Redesigning a Minibinder for a Streptomyces Signal Peptidase

The target is an S26 family signal peptidase from Streptomyces, possibly a single domain of the full protein. Enzymes of this family cut signal peptides from exported proteins.

Target sequence: MSERGREPTAPFGVAEVSGPSMYPTLRQGDQLLVHYGARVRPGDVAVLRHPLQQDLLIVKRLVERRGGGWWVLGDNPGAEGDSRVFGAVPPELLLGRVCGRFRPRRPDQRSAAAVASWVLTAVRPVLCDRSVSRRLRAR

The binder is a 65-residue miniprotein with two helices and a short C-terminal strand.

Starting design: MKIRISSSDRRKARRALRQWLRAFRERLKRIKGKKSFSREDRLTLRLAIIFSYVIKTLDFFIRVQ

Computed backbone of the complex, before any changes:
């Protein structure tokens, strides 16, 4: 008999960014507020299971629907590891929509001016953006 | 896919949420002083509301590439 699903008890969680694929929108070490199971639209940023490495979780921008799945791209023009390599992602691999990001203060940001700047910029919503996808596809 | 959360992951998530709270408080002070709100300001306010619910019920911390 299979166990009941082992889902989170709340619709939200935190994800930590590792790697450069969403630069400059997201940076290494950013923390993301993820709305698990949320509806998505083209231009949203989402967390997905990688289609070829199913233990790997990725964060990408949703560009458009293709063949019943999602064509996804990283915001970083210098990175490849998105649908250009592995094609459209089945919708069942979509885990959630990224609502916001928190950028931790770096250890060297200690002056009063640096702390004040960090406080004002640390938390931001992650916006739906369809123009980034157009630029990346034009390449 | 189902996500499993360890006690270590919960501690990380709670620690992260305290940092988020500090940053939200300061950002909201700046927004409150404005006469008109941008779209980003309005979304930040909505994010803060969502976050106030999450702090009580957050149950996963994961890594993404």

The site has two main parts. Target residues 14 to 18 offer a stretch of backbone that pairs with the binder's strand, while a largely nonpolar surface including L33, F102 and V123 receives the helices. All structures and effects described here are computed, with no experimental confirmation. Each variant is built on the working design, the best so far, and its mutations are carried forward only if it improves on that design.

1. Modeling suggests that, upon K2Q+A23N, the binder loses much of its affinity. Binder K2, in the N-terminal loop, forms a salt bridge with target E7, and A23, in helix 1, rests against target F102 and V123. The variant has no reliable pose from which to read new contacts. Removing a charge pair and placing an amide on a nonpolar patch could both be costly, but their effects cannot be separated.

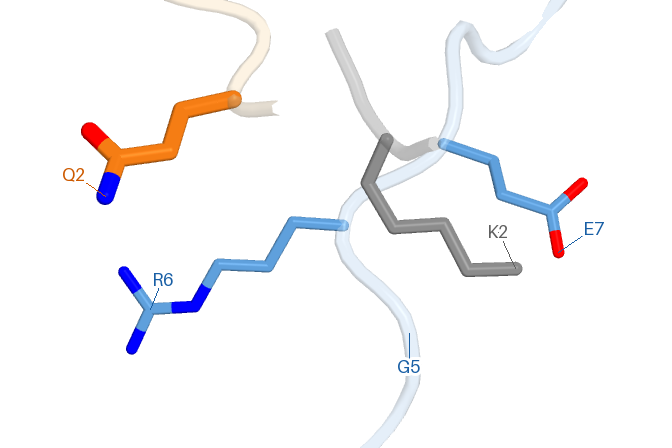
K2Q near target G5, R6 and E7, overlaid on the earlier pose, with the old side chain gray, the new one orange and target residues blue. The close-ups each come from a single predicted structure, whose polar contacts are dashed; the text goes by what most predictions agree on, which may be fewer bonds.

2. The F60T variant is predicted to associate more readily than the working design. In the loop before the binder's strand, F60 lies against target P8, F12, G13 and Y36. Threonine gives up F12 and G13, keeps the backbone hydrogen bond to target V14, and adds a hydrogen bond to Y36. A small hydroxyl-bearing residue apparently suits this spot better than a ring, even though binder K2 loses its salt bridge. F60T is carried forward.

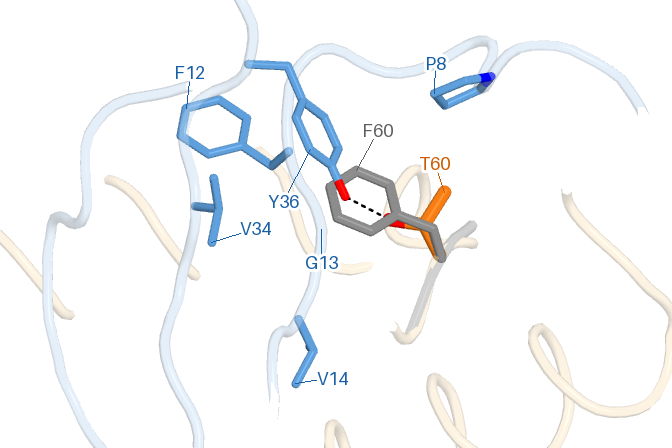
F60T with target P8, F12, G13, V14 and Y36.

3. The binder with A23I is expected to underperform the working design. In helix 1, alanine now touches only target F102, whereas isoleucine also reaches W118, V119, A122 and V123. Elsewhere, however, binder D59 loses a hydrogen bond to target T9 and binder R63 loses its salt bridge to target E16. The added bulk may disturb how the whole binder sits, so more local contact need not mean a better fit.

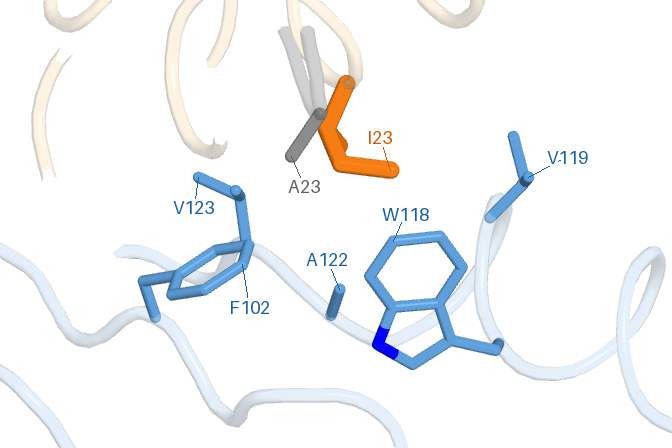
A23I with target F102, W118, V119, A122 and V123.

4. Following I5L, the target is predicted to be bound far worse. I5, in the binder's N-terminal loop, makes a backbone hydrogen bond with target R6 and touches R6 and P8. Leucine holds no stable contact, and binder I3 parts from target Y36. The two side chains are isomers, so shape is the likely cause: isoleucine branches next to the backbone and favors an extended chain.

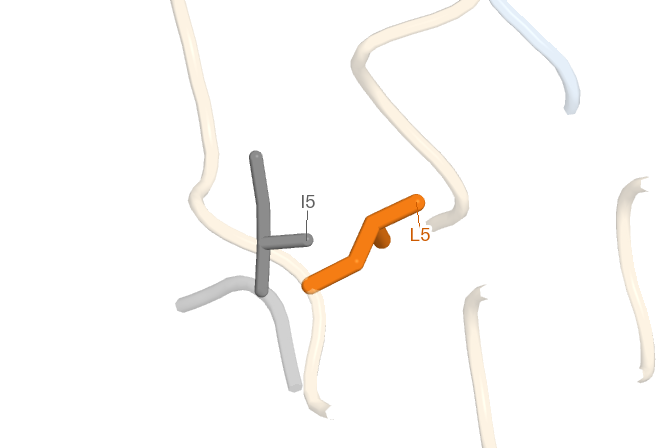
I5L, with the old binder overlaid on the new pose and no target residue near enough to draw.

5. Under L47M, the modeled interface becomes weaker. L47, in helix 2, sits against target C99 and G100. Methionine keeps G100 but leaves C99 for R124 and P125. Compact, branched leucine probably fills this spot better than a longer, more flexible chain.

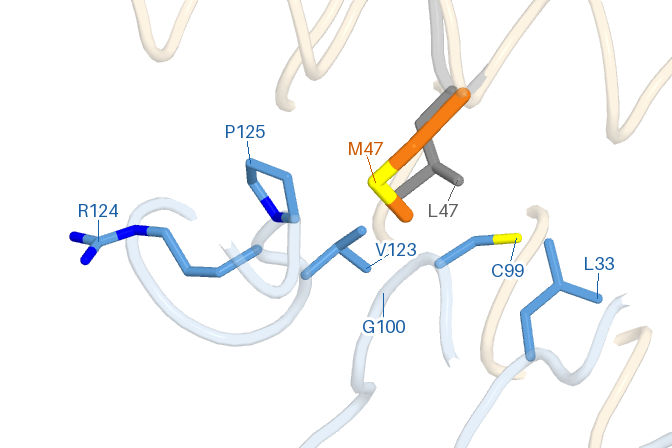
L47M with target C99, G100, R124 and P125.

6. Variant F51I+V54A shows a predicted gain in affinity. Both positions lie in helix 2. F51 only grazes target L33, and isoleucine grazes L33 and V123; V54 touches target F12, and alanine touches both F12 and L33. Binder A13 also gains target V14, while binder A23 moves from target F102 to W118. Smaller side chains may let the helices settle more closely, though neither mutation can be credited alone. Both are carried forward.

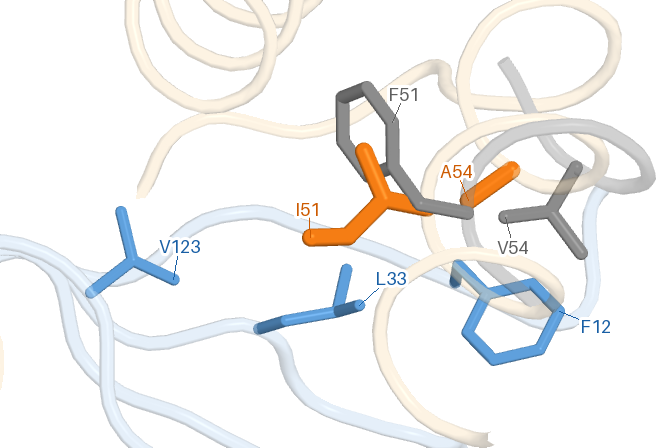
F51I+V54A with target F12, L33 and V123.

7. Modeling suggests that F24L lowers affinity. In helix 1, phenylalanine and leucine both meet target V123. Binder I3 loses target P8, while binder D59 gains a backbone hydrogen bond to target F12. These changes do not readily explain the result, although the larger ring may give better support to the binder's own helices.

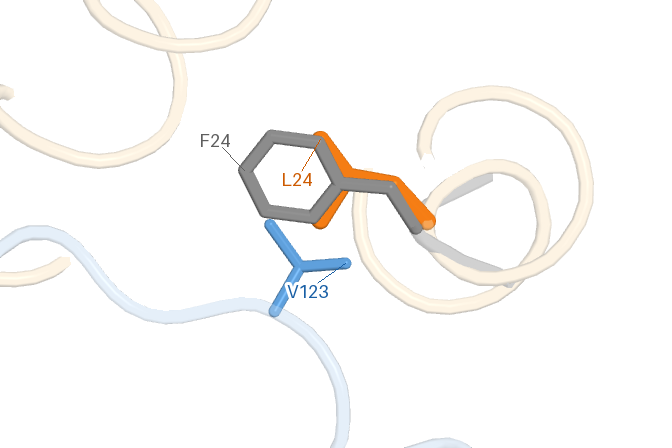
F24L with target V123.

8. The L58P variant is predicted to associate more readily than the working design. L58, in the loop after helix 2, lies against target F12, G13 and V14, whereas proline only brushes F12. New hydrogen bonds appear elsewhere, from binder R4, S8 and R10 to target R49, R6 and T9, respectively. Proline restricts the backbone and may hold the loop in a shape that serves the rest of the interface. L58P is carried forward.

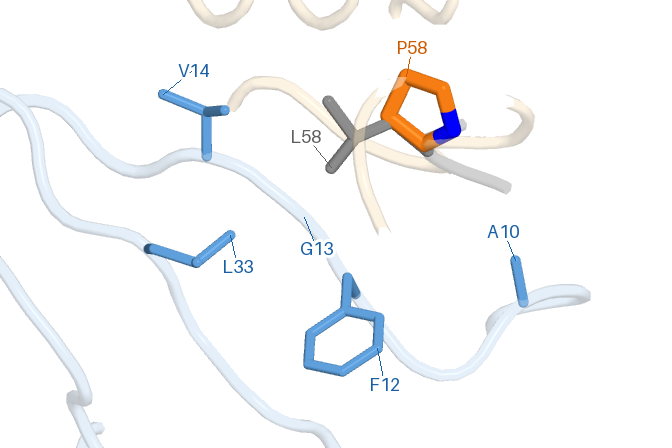
L58P with target A10, F12, G13, V14 and L33.

9. The binder with K2I+I62A is expected to underperform the working design. Binder K2 touches target E7, while isoleucine there finds no lasting partner. On the binder's strand, alanine keeps the backbone hydrogen bonds of I62 to target V14 and E16 but no longer reaches A15 and L57. Several N-terminal hydrogen bonds also disappear. Lost nonpolar packing beside the strand is a plausible cause, though this pair alone cannot establish it.

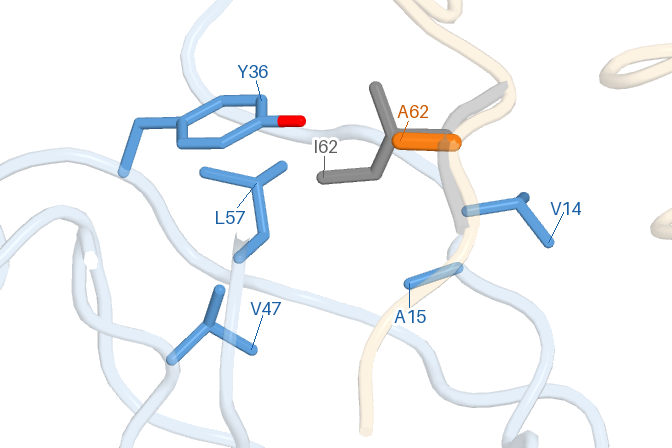
I62A with target V14, A15, Y36, V47 and L57.

10. Following V64P, the target is predicted to be bound far worse. V64, on the binder's strand, nestles among target A15, V17, V47, L57, I58 and V59, with backbone hydrogen bonds to E16 and S18. Proline retains only the L57 contact, and the binder changes position. Lacking a backbone NH, proline pairs poorly in a strand, which probably explains why it is costly here yet welcome in the loop at 58.

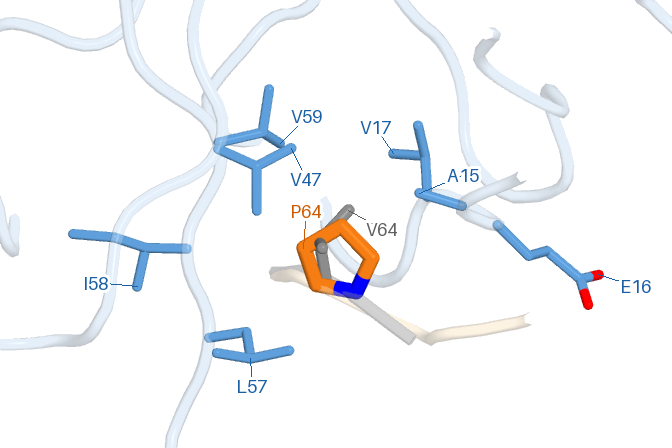
V64P with target A15, E16, V17, V47, L57, I58 and V59.

11. Under K2I+L43A, the modeled interface is about as strong as before. Binder position 2 trades target E7 for a glancing contact with G5, and some N-terminal hydrogen bonds are lost. In helix 2, alanine still touches target P125 as L43 does, suggesting that leucine's extra length adds little. The working design is unchanged.

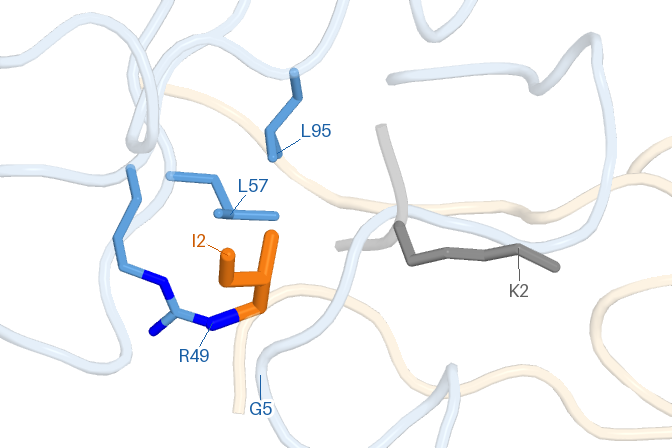
K2I with target G5, R49, L57 and L95, the old binder overlaid on the new pose.

12. Variant Q19L+I62A shows a large predicted loss in affinity. Q19, in helix 1, lies against target F102, but leucine makes no persistent contact. On the strand, A62 loses target A15 and L57 along with the backbone bond to V14, and the binder shifts. The loss exceeds that of variant 9, which shares I62A, so Q19L may add a cost of its own.

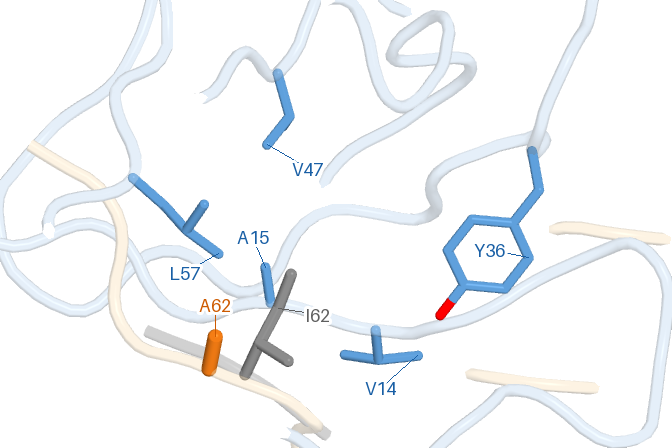
I62A with target V14, A15, Y36, V47 and L57.

13. Modeling suggests that, upon V64H+Q65W, affinity falls sharply. At the end of the binder's strand, histidine loses all the packing and backbone bonds of V64. Q65 touches target L56 and bonds through its backbone to L57, V59 and K60, whereas tryptophan merely skims Y36 in a displaced pose. The rings may be too large for this snug region, and either could be responsible.

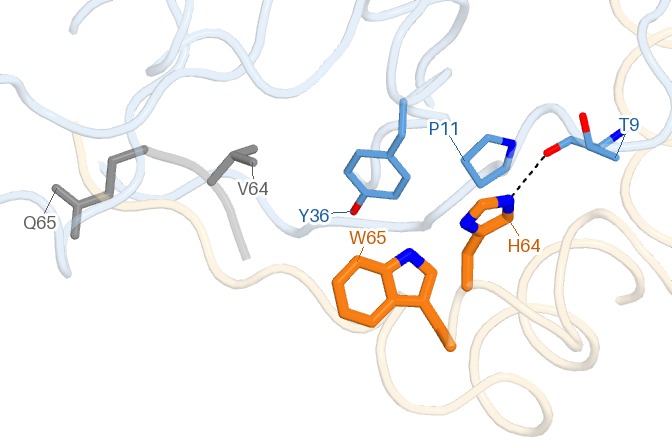
V64H+Q65W with target T9, P11 and Y36, the old binder overlaid on the new pose.

14. The K2I variant is predicted to associate about as readily as the working design, which stays in place. The binder's loop residue exchanges target E7 for a faint contact with E3, and binder R4 and S8 lose hydrogen bonds to target R49 and R6. These contacts therefore seem dispensable. With K2I neutral by itself, I62A becomes the likely source of the loss in variant 9.

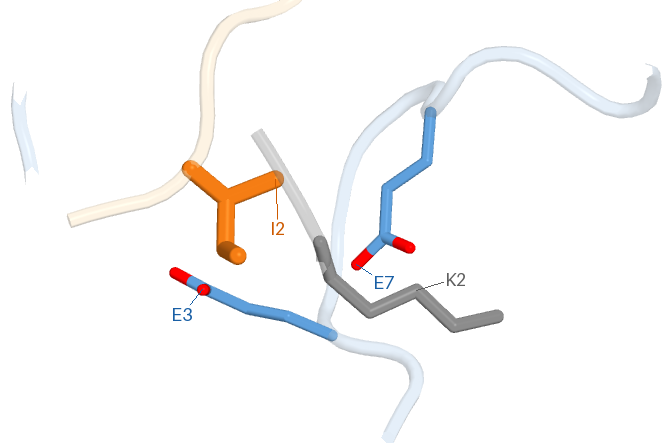
K2I with target E3 and E7, the old binder overlaid on the new pose.

15. The binder with W20M is expected to fall far short of the working design. W20, in helix 1, spreads across target Q31, L32, L33, G100, R101, F102 and V123, and hydrogen-bonds to Q31. Methionine reaches only V14, Q31 and F102 and lacks that bond. The site appears to need tryptophan's combination of a broad, flat surface and a ring NH.

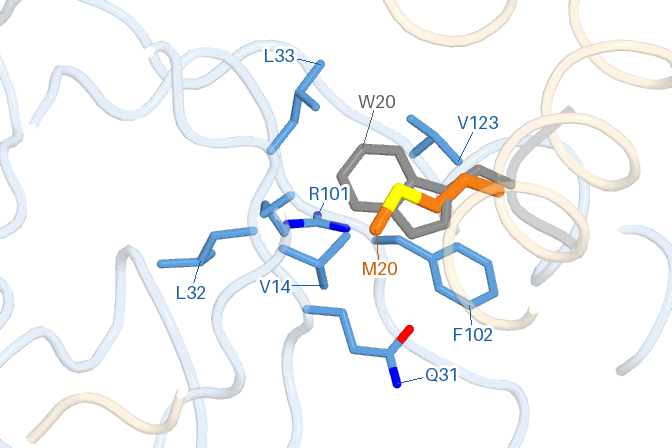
W20M with target V14, Q31, L32, L33, R101, F102 and V123.

16. Following F24L+I51R, the target is predicted to be bound far worse. In helix 1, L24 only grazes target V123, where phenylalanine sits firmly; in helix 2, arginine stays faintly against target L33 but loses isoleucine's light touch on V123. Binder W20 also parts from target Q31. F24L alone costs less, suggesting that a long, charged side chain at 51 adds strain in these nonpolar surroundings.

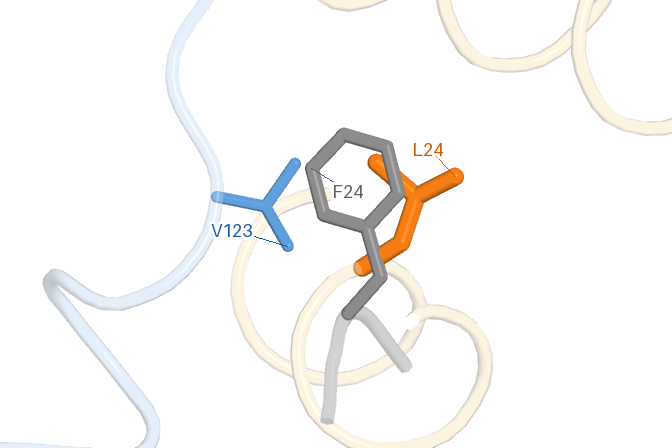
F24L with target V123.

17. Under M1I+I62D, the modeled interface becomes much weaker. Binder M1, at the N-terminus, touches target L94, but isoleucine has no settled contact. On the strand, aspartate keeps the backbone bonds and the target L57 contact, gains a hydrogen bond to Y36 and loses A15 as the binder shifts. A charge probably suits this nonpolar spot poorly, though M1I may contribute.

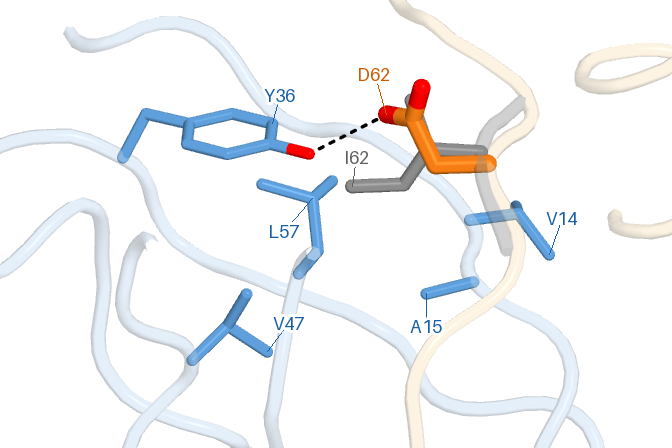
I62D with target V14, A15, Y36, V47 and L57.

18. Variant F61K shows a large predicted loss in affinity. F61, at the start of the binder's strand, lies across target V14 and E16. Lysine might seem a natural partner for that glutamate, yet it forms no stable contact and the binder moves. The ring's broad packing surface evidently offers more here than a possible charge pair.

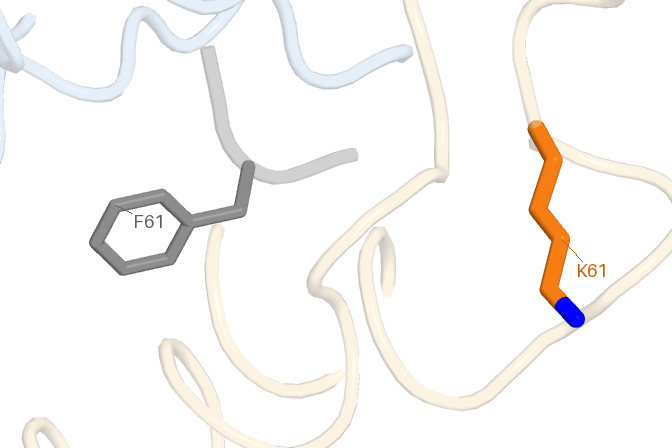
F61K, with the old binder overlaid on the new pose and no target residue near enough to draw.

The best design overall is variant 8, which carries F51I+V54A+L58P+F60T. Its predicted binding is far better than that of the starting design, and its interface is modeled with confidence.

Final design: MKIRISSSDRRKARRALRQWLRAFRERLKRIKGKKSFSREDRLTLRLAIIISYAIKTPDTFIRVQ

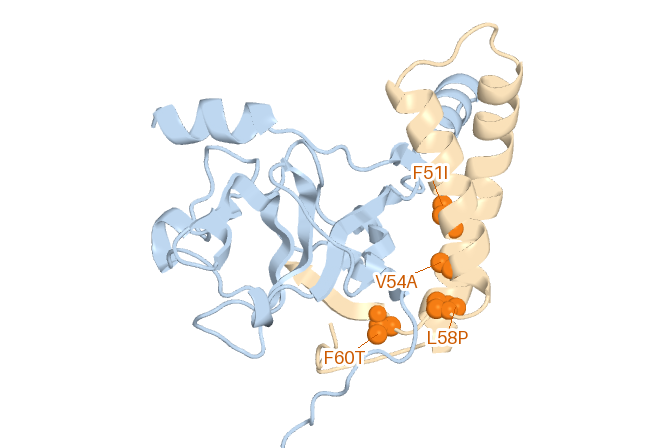
The final complex, with the target pale blue, the binder pale orange and side chains that differ from the start as orange spheres.

The predictions favor a binder with two anchors. One is a strand paired with target V14, E16 and S18, presenting an aromatic ring at binder position 61, a branched nonpolar residue at 62, and valine at 64 for the pocket around target V17, V47 and V59. The other is binder W20, packed among target L33, F102 and V123 and hydrogen-bonded to Q31.

Around these anchors, the predictions favor binder I5, F24 and L47, alanine at 23, and the smaller nonpolar pair I51 and A54. The connecting loop does best with proline at 58 and with threonine at 60, which bonds to target Y36. Binder positions 2 and 43 appear tolerant. The changes to avoid are proline in the paired strand, added bulk at 23 or the strand's end, charges at 51, 61 or 62, and trimming the side chains at 20 or 62, although some of these warnings rest only on paired mutations.